The target is a transketolase from Bacillales, possibly just one domain of it: MTRQDVPTLAATAELAYEGVKKGAYVVSPAKNGAPEALLLATGSEVGLAVKAQEALAAEGIHVSVISMPSWDRFEAQPKSYRDEVLPPAVTKRLAIEMGASLGWERYVGAEGDILAIDRFGASAPGEKIMAEYGFTVDNVVRRTKALLGK

The starting design is a 70-residue minibinder: DEDLDLYIIAASTIAIVSFIRFEENPNMSDEEKKELKDFYEELLEIAKDVDTDDAKYLIKMVKEYLKALN

A model of the two together, with the target as the first chain:
């Protein structure tokens, strides 16, 4: 008898590796399978997005978290894959980028939003300064609700 | 190695997500905790000789997670 919880970590890491090779993938789908919005993130921003997903779910708002480590690899995928990861019907999309916003417009679209820092060559110092730029669970939740008119 | 670098990026994401789910699950069995610890220890072994910022980030993060599991 297979243990349901064991293959999830090793198999999940292999699926995530395949997703990274394709440039983007759904890290944490909406619990109900019908997301109202998408949170787009890379690297360390994924943790913030997942925590925001949980906070939103506690309020009955279901979102999917998408990891997008490589736009070039993602653009090379067939349309069917690109639509699976970024469903055209889900137009409310928030990108979370602890860096420049340039390029995210393509993925969040006209009804989406970008939480970013538009400064050349600067890394934000310290966790306290990142909170001052709005990289907090509460602000991600607020921005997502604003997109949804809530 | 590009394949290893990409795996490290993916594994970092899974390490983060699995730890958040551990924090959410007060009833995680000893068996589930062991699987999580084993996964994190394997990631340390895979990343130990990789000289990239992504690998350094993974190592730092996973060490904190292992500390919290004990």
């Amino acid at each position: 008898m297979t243990r349901q919880d064991v293959p999830t970590l090793a198999a999940t890491a292999e699926l995530a590796y395949e997703g990274v090779k394709k440039g983007a993938y759904v890290v944490s789908p909406a619990k109900n399978g019908a997301p109202e919005a998408l949170l787009l993130a890379t690297g360390s921003e994924v943790g913030l997005a997942v925590k925001a997903q949980e906070a939103l779910a506690a309020e009955g708002i279901h979102v999917s978290v998408i990891s997008m480590p490589s736009w070039d690899r993602f653009e090379a995928q067939p349309k069917s894959y690109r639509d699976e990861v970024l469903p055209p019907a889900v137009t409310k999309r928030l990108a979370i980028e602890m860096g420049a916003s340039l390029g995210w417009e393509r993925y969040v679209g006209a009804e989406g939003d970008i939480l970013a820092i538009d400064r050349f060559g600067a890394s934000a110092p310290g966790e306290k300064i990142m909170a001052e730029y709005g990289f907090t669970v509460d602000n991600v939740v607020r921005r997502t609700k604003a997109l949804l008119g809530k | 190695d590009e394949d290893l670098d990409l795996y490290i990026i993916a594994a970092s994401t899974i390490a983060i997500v699995s730890f958040i789910r551990f924090e959410e699950n007060p009833n995680m069995s000893d068996e589930e905790k062991k699987e999580l610890k084993d996964f994190y220890e394997e990631l340390l072994e895979i990343a130990k000789d990789v000289d990239t910022d992504d690998a350094k980030y993974l190592i730092k993060m996973v060490k904190e997670y292992l500390k919290a599991l004990n």

The site is mostly helical. The binder's first helix lies along target residues T12, A13, A16, Y17 and V20, reaching R73 at one end and V27, S28 and the G47 to E54 stretch toward the other. Its second helix meets target L9 and A13. All structures and binding changes here are computed, not measured. Each round edits the template, meaning the best design so far.

## Round 1: Position 14

The edit is I14->V, in the first helix, where the isoleucine rests against target T12, A13 and A16. Predicted affinity afterward stands above that of the starting design. Valine keeps T12 and A13 and gives up A16. It has the same branched shape with one carbon less, which may fit more easily against the target helix. V14 joins the template.

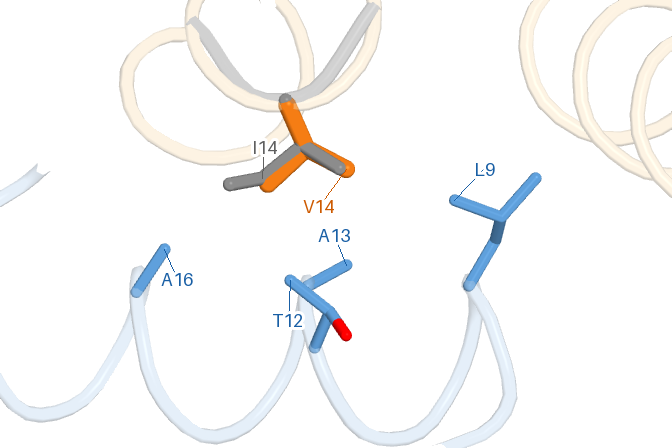
I14->V beside target L9, T12, A13 and A16, with the old side chain gray, the new one orange and target residues blue. Only one of the repeated predictions is pictured each time, with dashes for its possible hydrogen bonds; only those that persist from model to model count as bonds in the text.

## Round 2: Positions 24 and 32

E24->Q changes a glutamate lying against the like-charged target E54, and E32->K changes one that only grazes target R3. Following these edits, the binder is predicted to bind about as strongly as before. Q24 hardly reaches E54, and K32 has no lasting contact. Removing the repulsion does not appear to be enough, and the template stays.

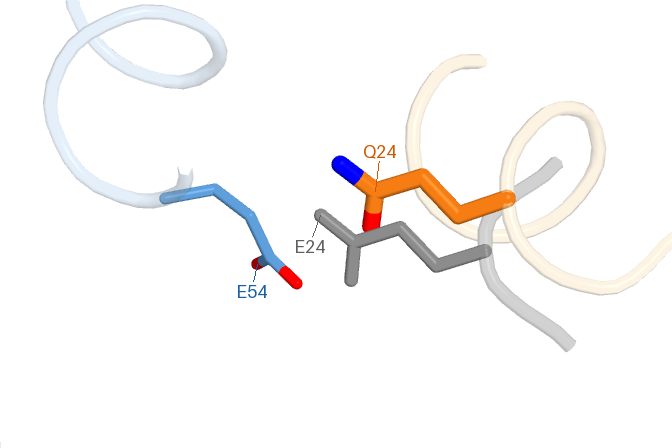
E24->Q next to target E54.

## Round 3: Positions 6 and 39

L6->F and F39->W enlarge two hydrophobic residues. Binder L6 touches target Y17, V20, K21 and R73, while F39, in the second helix, covers target L9 and A13. Engineered into the template, the pair greatly loosens predicted binding.

F6 keeps the same partners, but W39 loses A13. Binder Y57 gains target S44, while binder A10 leaves target V20 and binder E35 loses its hydrogen bond to the target L9 backbone. The extra bulk may shift the helices, though neither edit can be blamed alone.

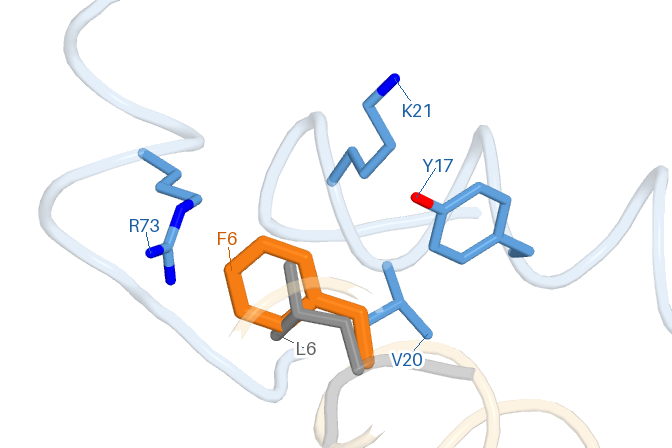
L6->F among target Y17, V20, K21 and R73.

## Round 4: Positions 16 and 24

I16->M replaces a residue that just brushes target G43 and G47, and E24->S replaces the glutamate facing target E54. With both made, the model expects binding to improve.

M16 settles onto G47, and S24 hydrogen-bonds to E54. Flexible methionine can plausibly reach the surface that glycine leaves open, while serine turns a repulsion into a polar pairing. The credit cannot be divided, and both edits enter the template.

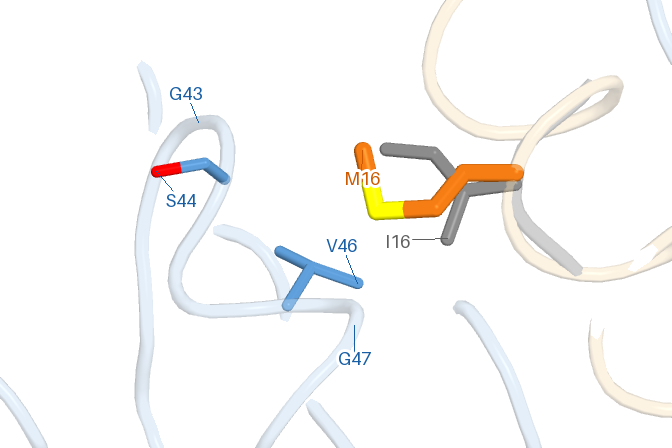
I16->M near target G43, S44, V46 and G47.

## Round 5: Position 57

Y57->E alters a third-helix tyrosine in faint contact with target S44. With it, the binder's modelled grip is about the same. E57 finds no steady partner, suggesting that the ring contributes little. The template keeps tyrosine.

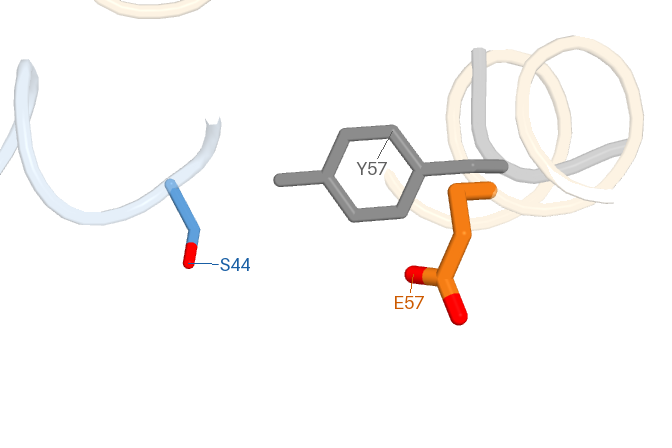
Y57->E near target S44.

## Round 6: Positions 13 and 56

Next come T13->E, where the threonine leans on target V27, and K56->H, where the lysine has no stable target contact. Predicted binding is essentially unaffected. E13 hydrogen-bonds to target Y25 and S67 and touches V46, while H56 stays off the interface. The new bonds may only repay the cost of pulling a charge out of water. Neither edit is kept.

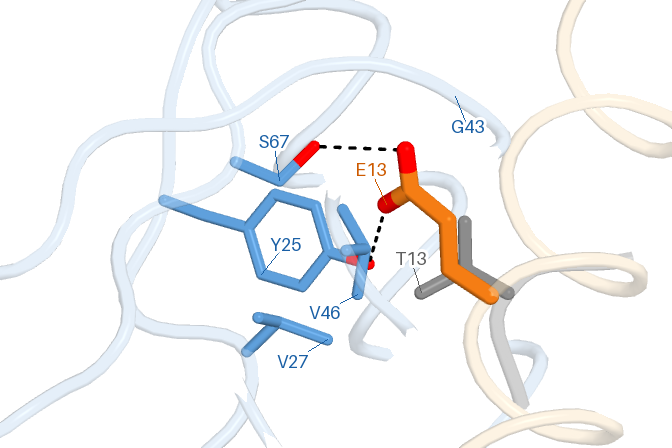
T13->E among target Y25, V27, G43, V46 and S67.

## Round 7: Positions 6 and 39

L6->E puts a charge where leucine meets target Y17, V20 and R73, and F39->M removes the ring over target L9 and A13. Predicted affinity falls far below the template's.

E6 retains Y17 and V20 and forms a salt bridge with R73. M39 holds only L9, however, and binder E35 and L36 both lose that same target leucine. A loosened second helix is a plausible cause, although the charge at position 6 could also hurt.

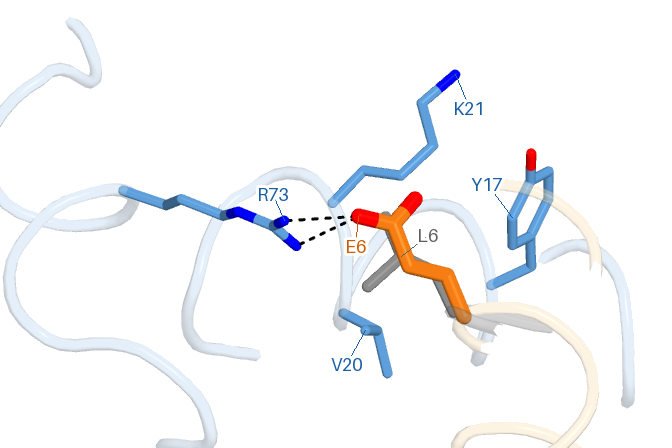
L6->E beside target Y17, V20, K21 and R73.

## Round 8: Position 14

V14->H puts a polar ring where valine contacts target T12 and A13. Following the edit, the binder is predicted to bind more weakly. H14 keeps both contacts and hydrogen-bonds to target T12 and the L9 backbone, and binder T13 gains target V46. Those additions do not explain a loss, but the ring may be too large or too polar for this spot. Valine stays.

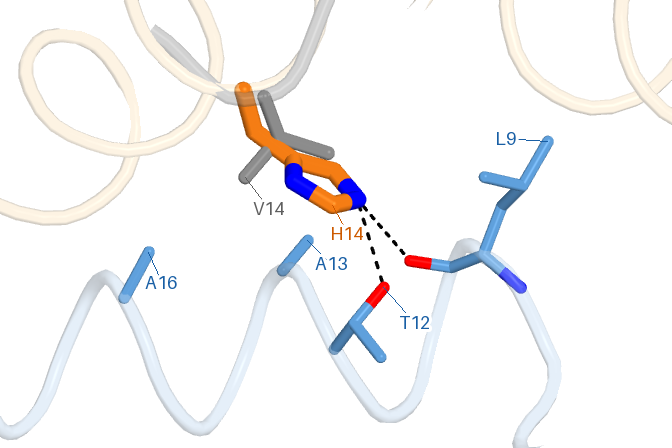
H14 from the V14->H edit, with target L9, T12, A13 and A16.

## Round 9: Positions 3 and 20

D3->E lengthens an aspartate that hydrogen-bonds to target Y17, and I20->M replaces an isoleucine nestled against target G47, V50 and K51. Built into the template, these edits weaken modelled binding. E3 loses the hydrogen bond, and M20 loses V50. Both swaps are chemically mild, so reach and shape probably matter at one or both positions.

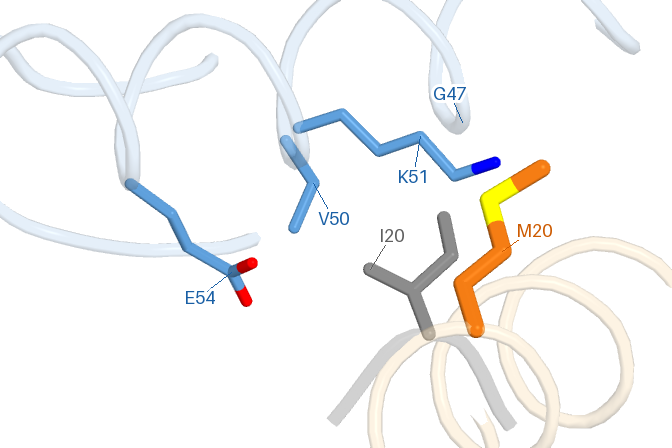
I20->M against target G47, V50, K51 and E54.

## Round 10: Position 33

K33->I changes a second-helix lysine with no regular target contact. The model suggests this would leave binding much as it is. Isoleucine finds no partner either, and a hydrophobic side chain has little to offer without a surface to cover. The edit is dropped.

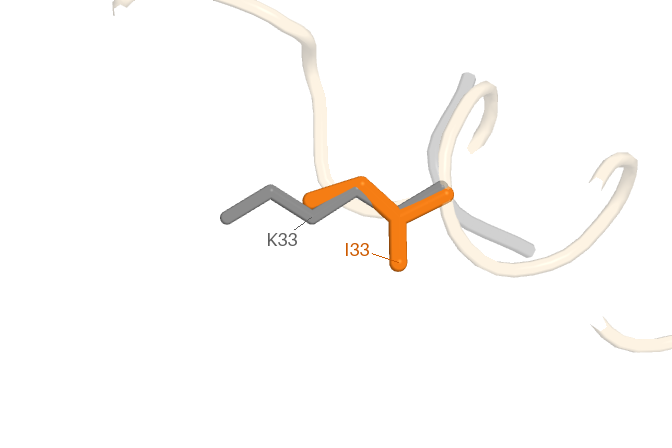
K33->I, with no target residue close enough to draw.

## Round 11: Position 13

T13->E returns on its own, again replacing the threonine on target V27. The binder is predicted to hold the target about equally well. Glutamate once more bonds to target Y25 and S67 and touches V46. The trade looks even in itself, so K56->H probably masked nothing in round 6. T13 remains.

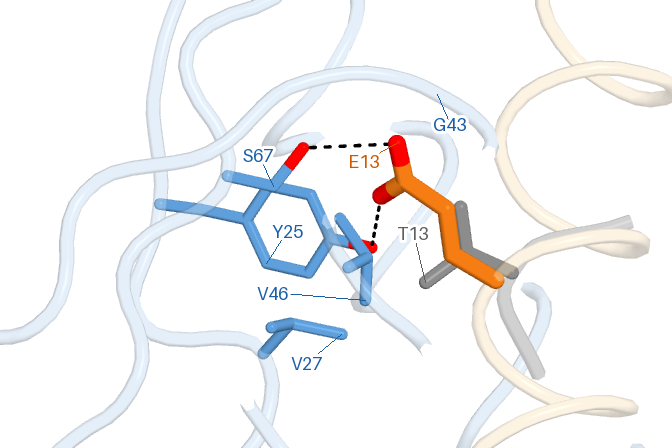
T13->E with target Y25, V27, G43, V46 and S67.

## Round 12: Positions 35 and 39

This round examines E35->Y and F39->I. Binder E35 touches target L9 and hydrogen-bonds to its backbone, while F39 spans target L9 and A13. Computed binding is greatly diminished.

Y35 contacts target V6 instead, and I39 reaches only L9. Binder L36 loses that leucine as binder L43 picks it up. The second helix seems to sit differently, and either edit could be responsible.

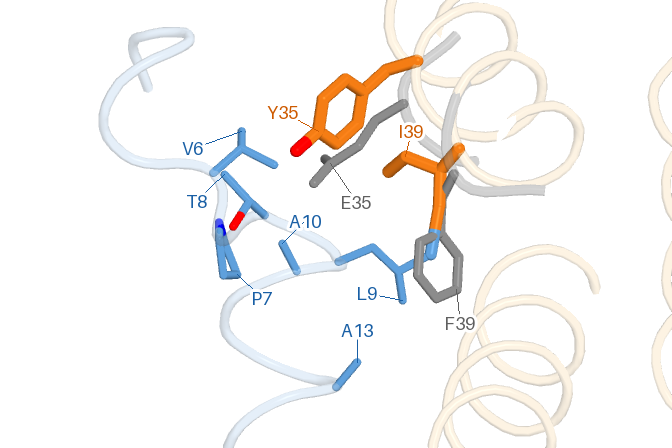
E35->Y and F39->I near target V6, P7, T8, L9, A10 and A13.

## Round 13: Positions 7 and 21

Y7->F takes the hydroxyl off a ring lying on target A13 and Y17, and R21->M replaces an arginine that hydrogen-bonds to target S28. Predicted affinity ends up far below that of the template.

F7 keeps only Y17, and M21 has no steady contact. Binder V14 also loses target A13, and binder E35 loses target L9. One or both of the original polar groups may help hold the binder in position.

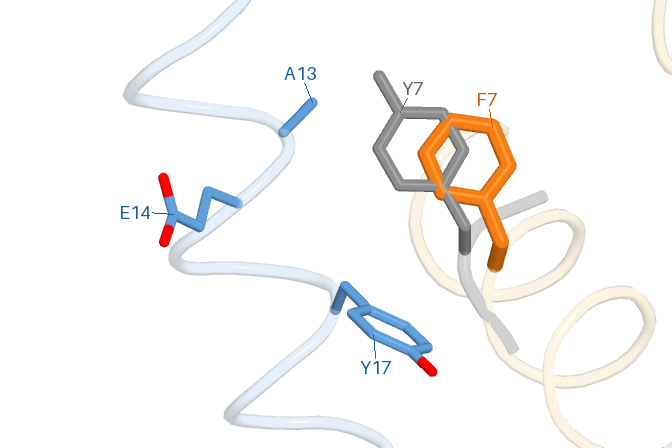
Y7->F beside target A13, E14 and Y17.

## Round 14: Position 35

E35->D shortens the glutamate that touches target L9 and bonds to its backbone. Afterward, the binder is expected to bind about as strongly as before. D35 only skims L9, and the hydrogen bond is gone. That bond thus seems dispensable, and its loss in earlier rounds may be a symptom of wider movement. The template is unchanged.

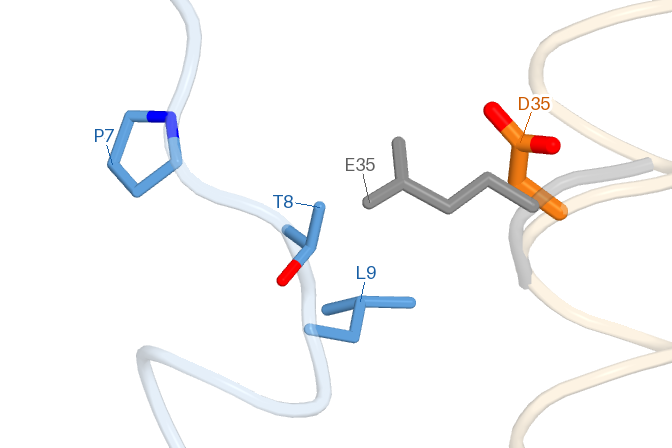
E35->D near target P7, T8 and L9.

## Round 15: Positions 9 and 39

I9->Q makes a polar residue of the isoleucine on target V20, and F39->I again replaces the ring on target L9 and A13. Together they sharply loosen predicted binding.

Q9 only grazes target V20 and P69, and I39 misses A13. Binder V14 gains target L9, but binder E2 loses its salt bridge to target R73, T13 leaves target V27, and E35 loses its backbone bond. Thinning two hydrophobic contacts at once may unsettle the whole interface.

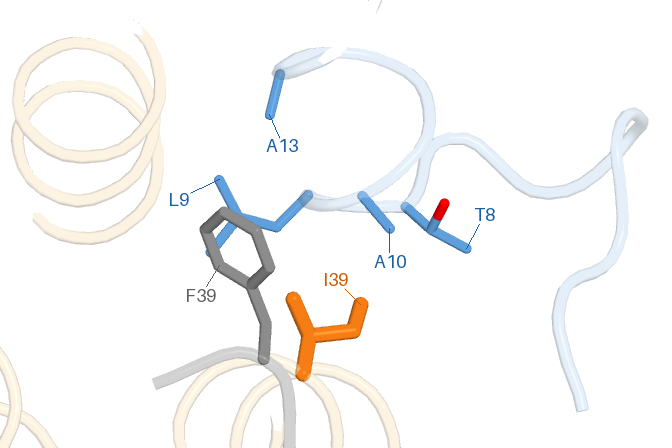
F39->I beside target T8, L9, A10 and A13.

## Round 16: Positions 2 and 39

E2->Q neutralizes the glutamate paired with target R73, and F39->H puts a smaller, polar ring over target L9 and A13. With these edits, binding would probably be severely compromised, according to the model.

Q2 has no lasting contact, and H39 keeps only L9. Binder L36 and the E35 hydrogen bond both let go of that leucine. The lost salt bridge may contribute, but A13 has now slipped away from every replacement for F39.

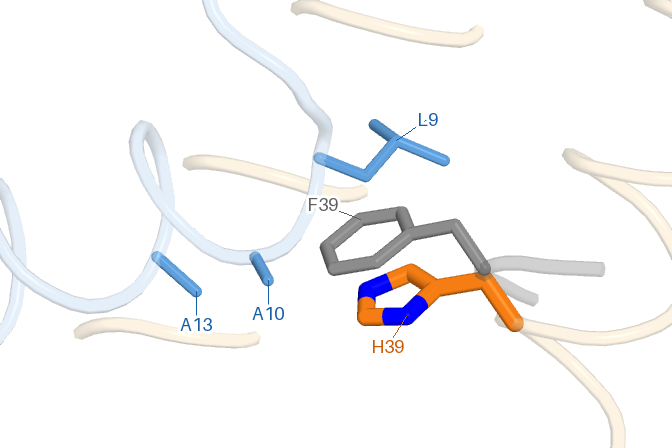
F39->H next to target L9, A10 and A13.

## Round 17: Position 14

V14->W places the largest side chain where valine meets target T12 and A13. With it, the modelled grip is far worse. W14 keeps both and adds target L9, but binder T13 loses target V27 and binder E35 loses its backbone bond. The bulky ring probably props the surfaces apart, which fits the milder setback with histidine.

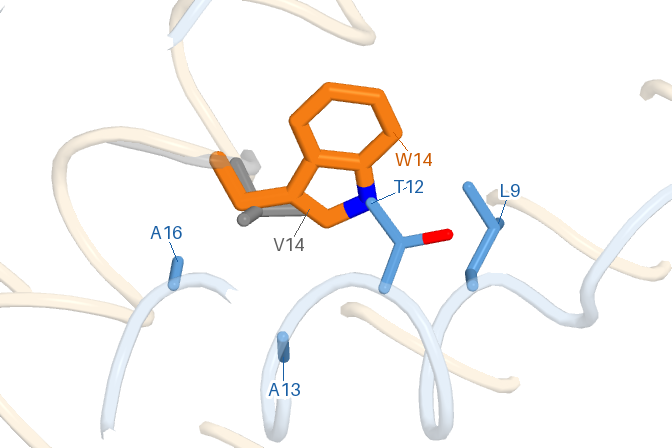
V14->W against target L9, T12, A13 and A16.

## Round 18: Position 14

V14->I restores the starting residue in place of the valine on target T12 and A13. Predicted binding is about unchanged. I14 regains target A16 and binder M16 adds target V46, while binder T13 loses target V27. Valine's advantage in round 1 may therefore depend on its surroundings, which now include M16 and S24. The template keeps valine.

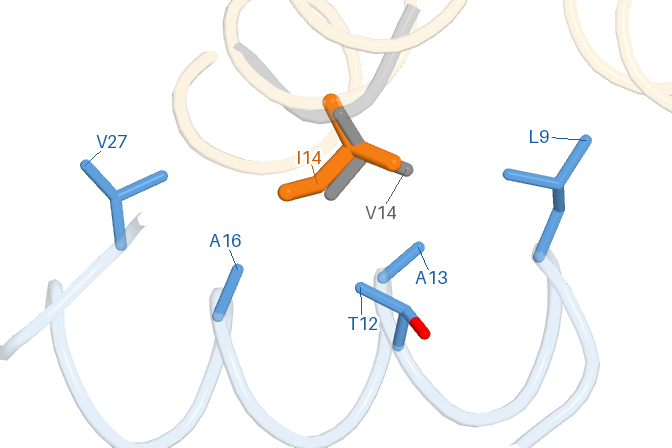
V14->I with target L9, T12, A13, A16 and V27.

## What the target wants

The best design carries I14->V, I16->M and E24->S, and its predicted binding is far better than the start's: DEDLDLYIIAASTVAMVSFIRFESNPNMSDEEKKELKDFYEELLEIAKDVDTDDAKYLIKMVKEYLKALN

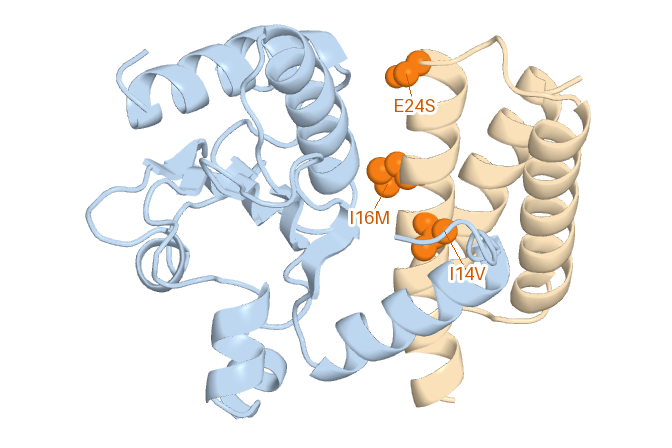
The final complex, with the target pale blue, the binder pale orange and the side chains that differ from the start as orange spheres.

The predictions favor a closely fitting, largely hydrophobic first helix, with binder L6, Y7, I9 and A10 covering the target's A13 to V20 stretch and binder I20 meeting target G47, V50 and K51. Position 14 suits a compact, branched side chain, valine or isoleucine, and histidine and tryptophan are best avoided there. Methionine at 16, over target G47, and serine at 24, facing target E54, are favored as a pair.

On the second helix, the predictions favor phenylalanine at 39, bridging target L9 and A13. Every design that replaces it fares far worse, although each carries a second edit. The polar links from binder E2, D3 and R21 to target R73, Y17 and S28 look worth keeping, with the same caveat.

Binder positions 32, 33, 56 and 57 tolerate the changes tried, as do 13 with glutamate and 35 with aspartate. Extra hydrogen bonds or salt bridges alone do not ensure a predicted gain, so the safer course is to preserve the close hydrophobic fit and add polar partners around it.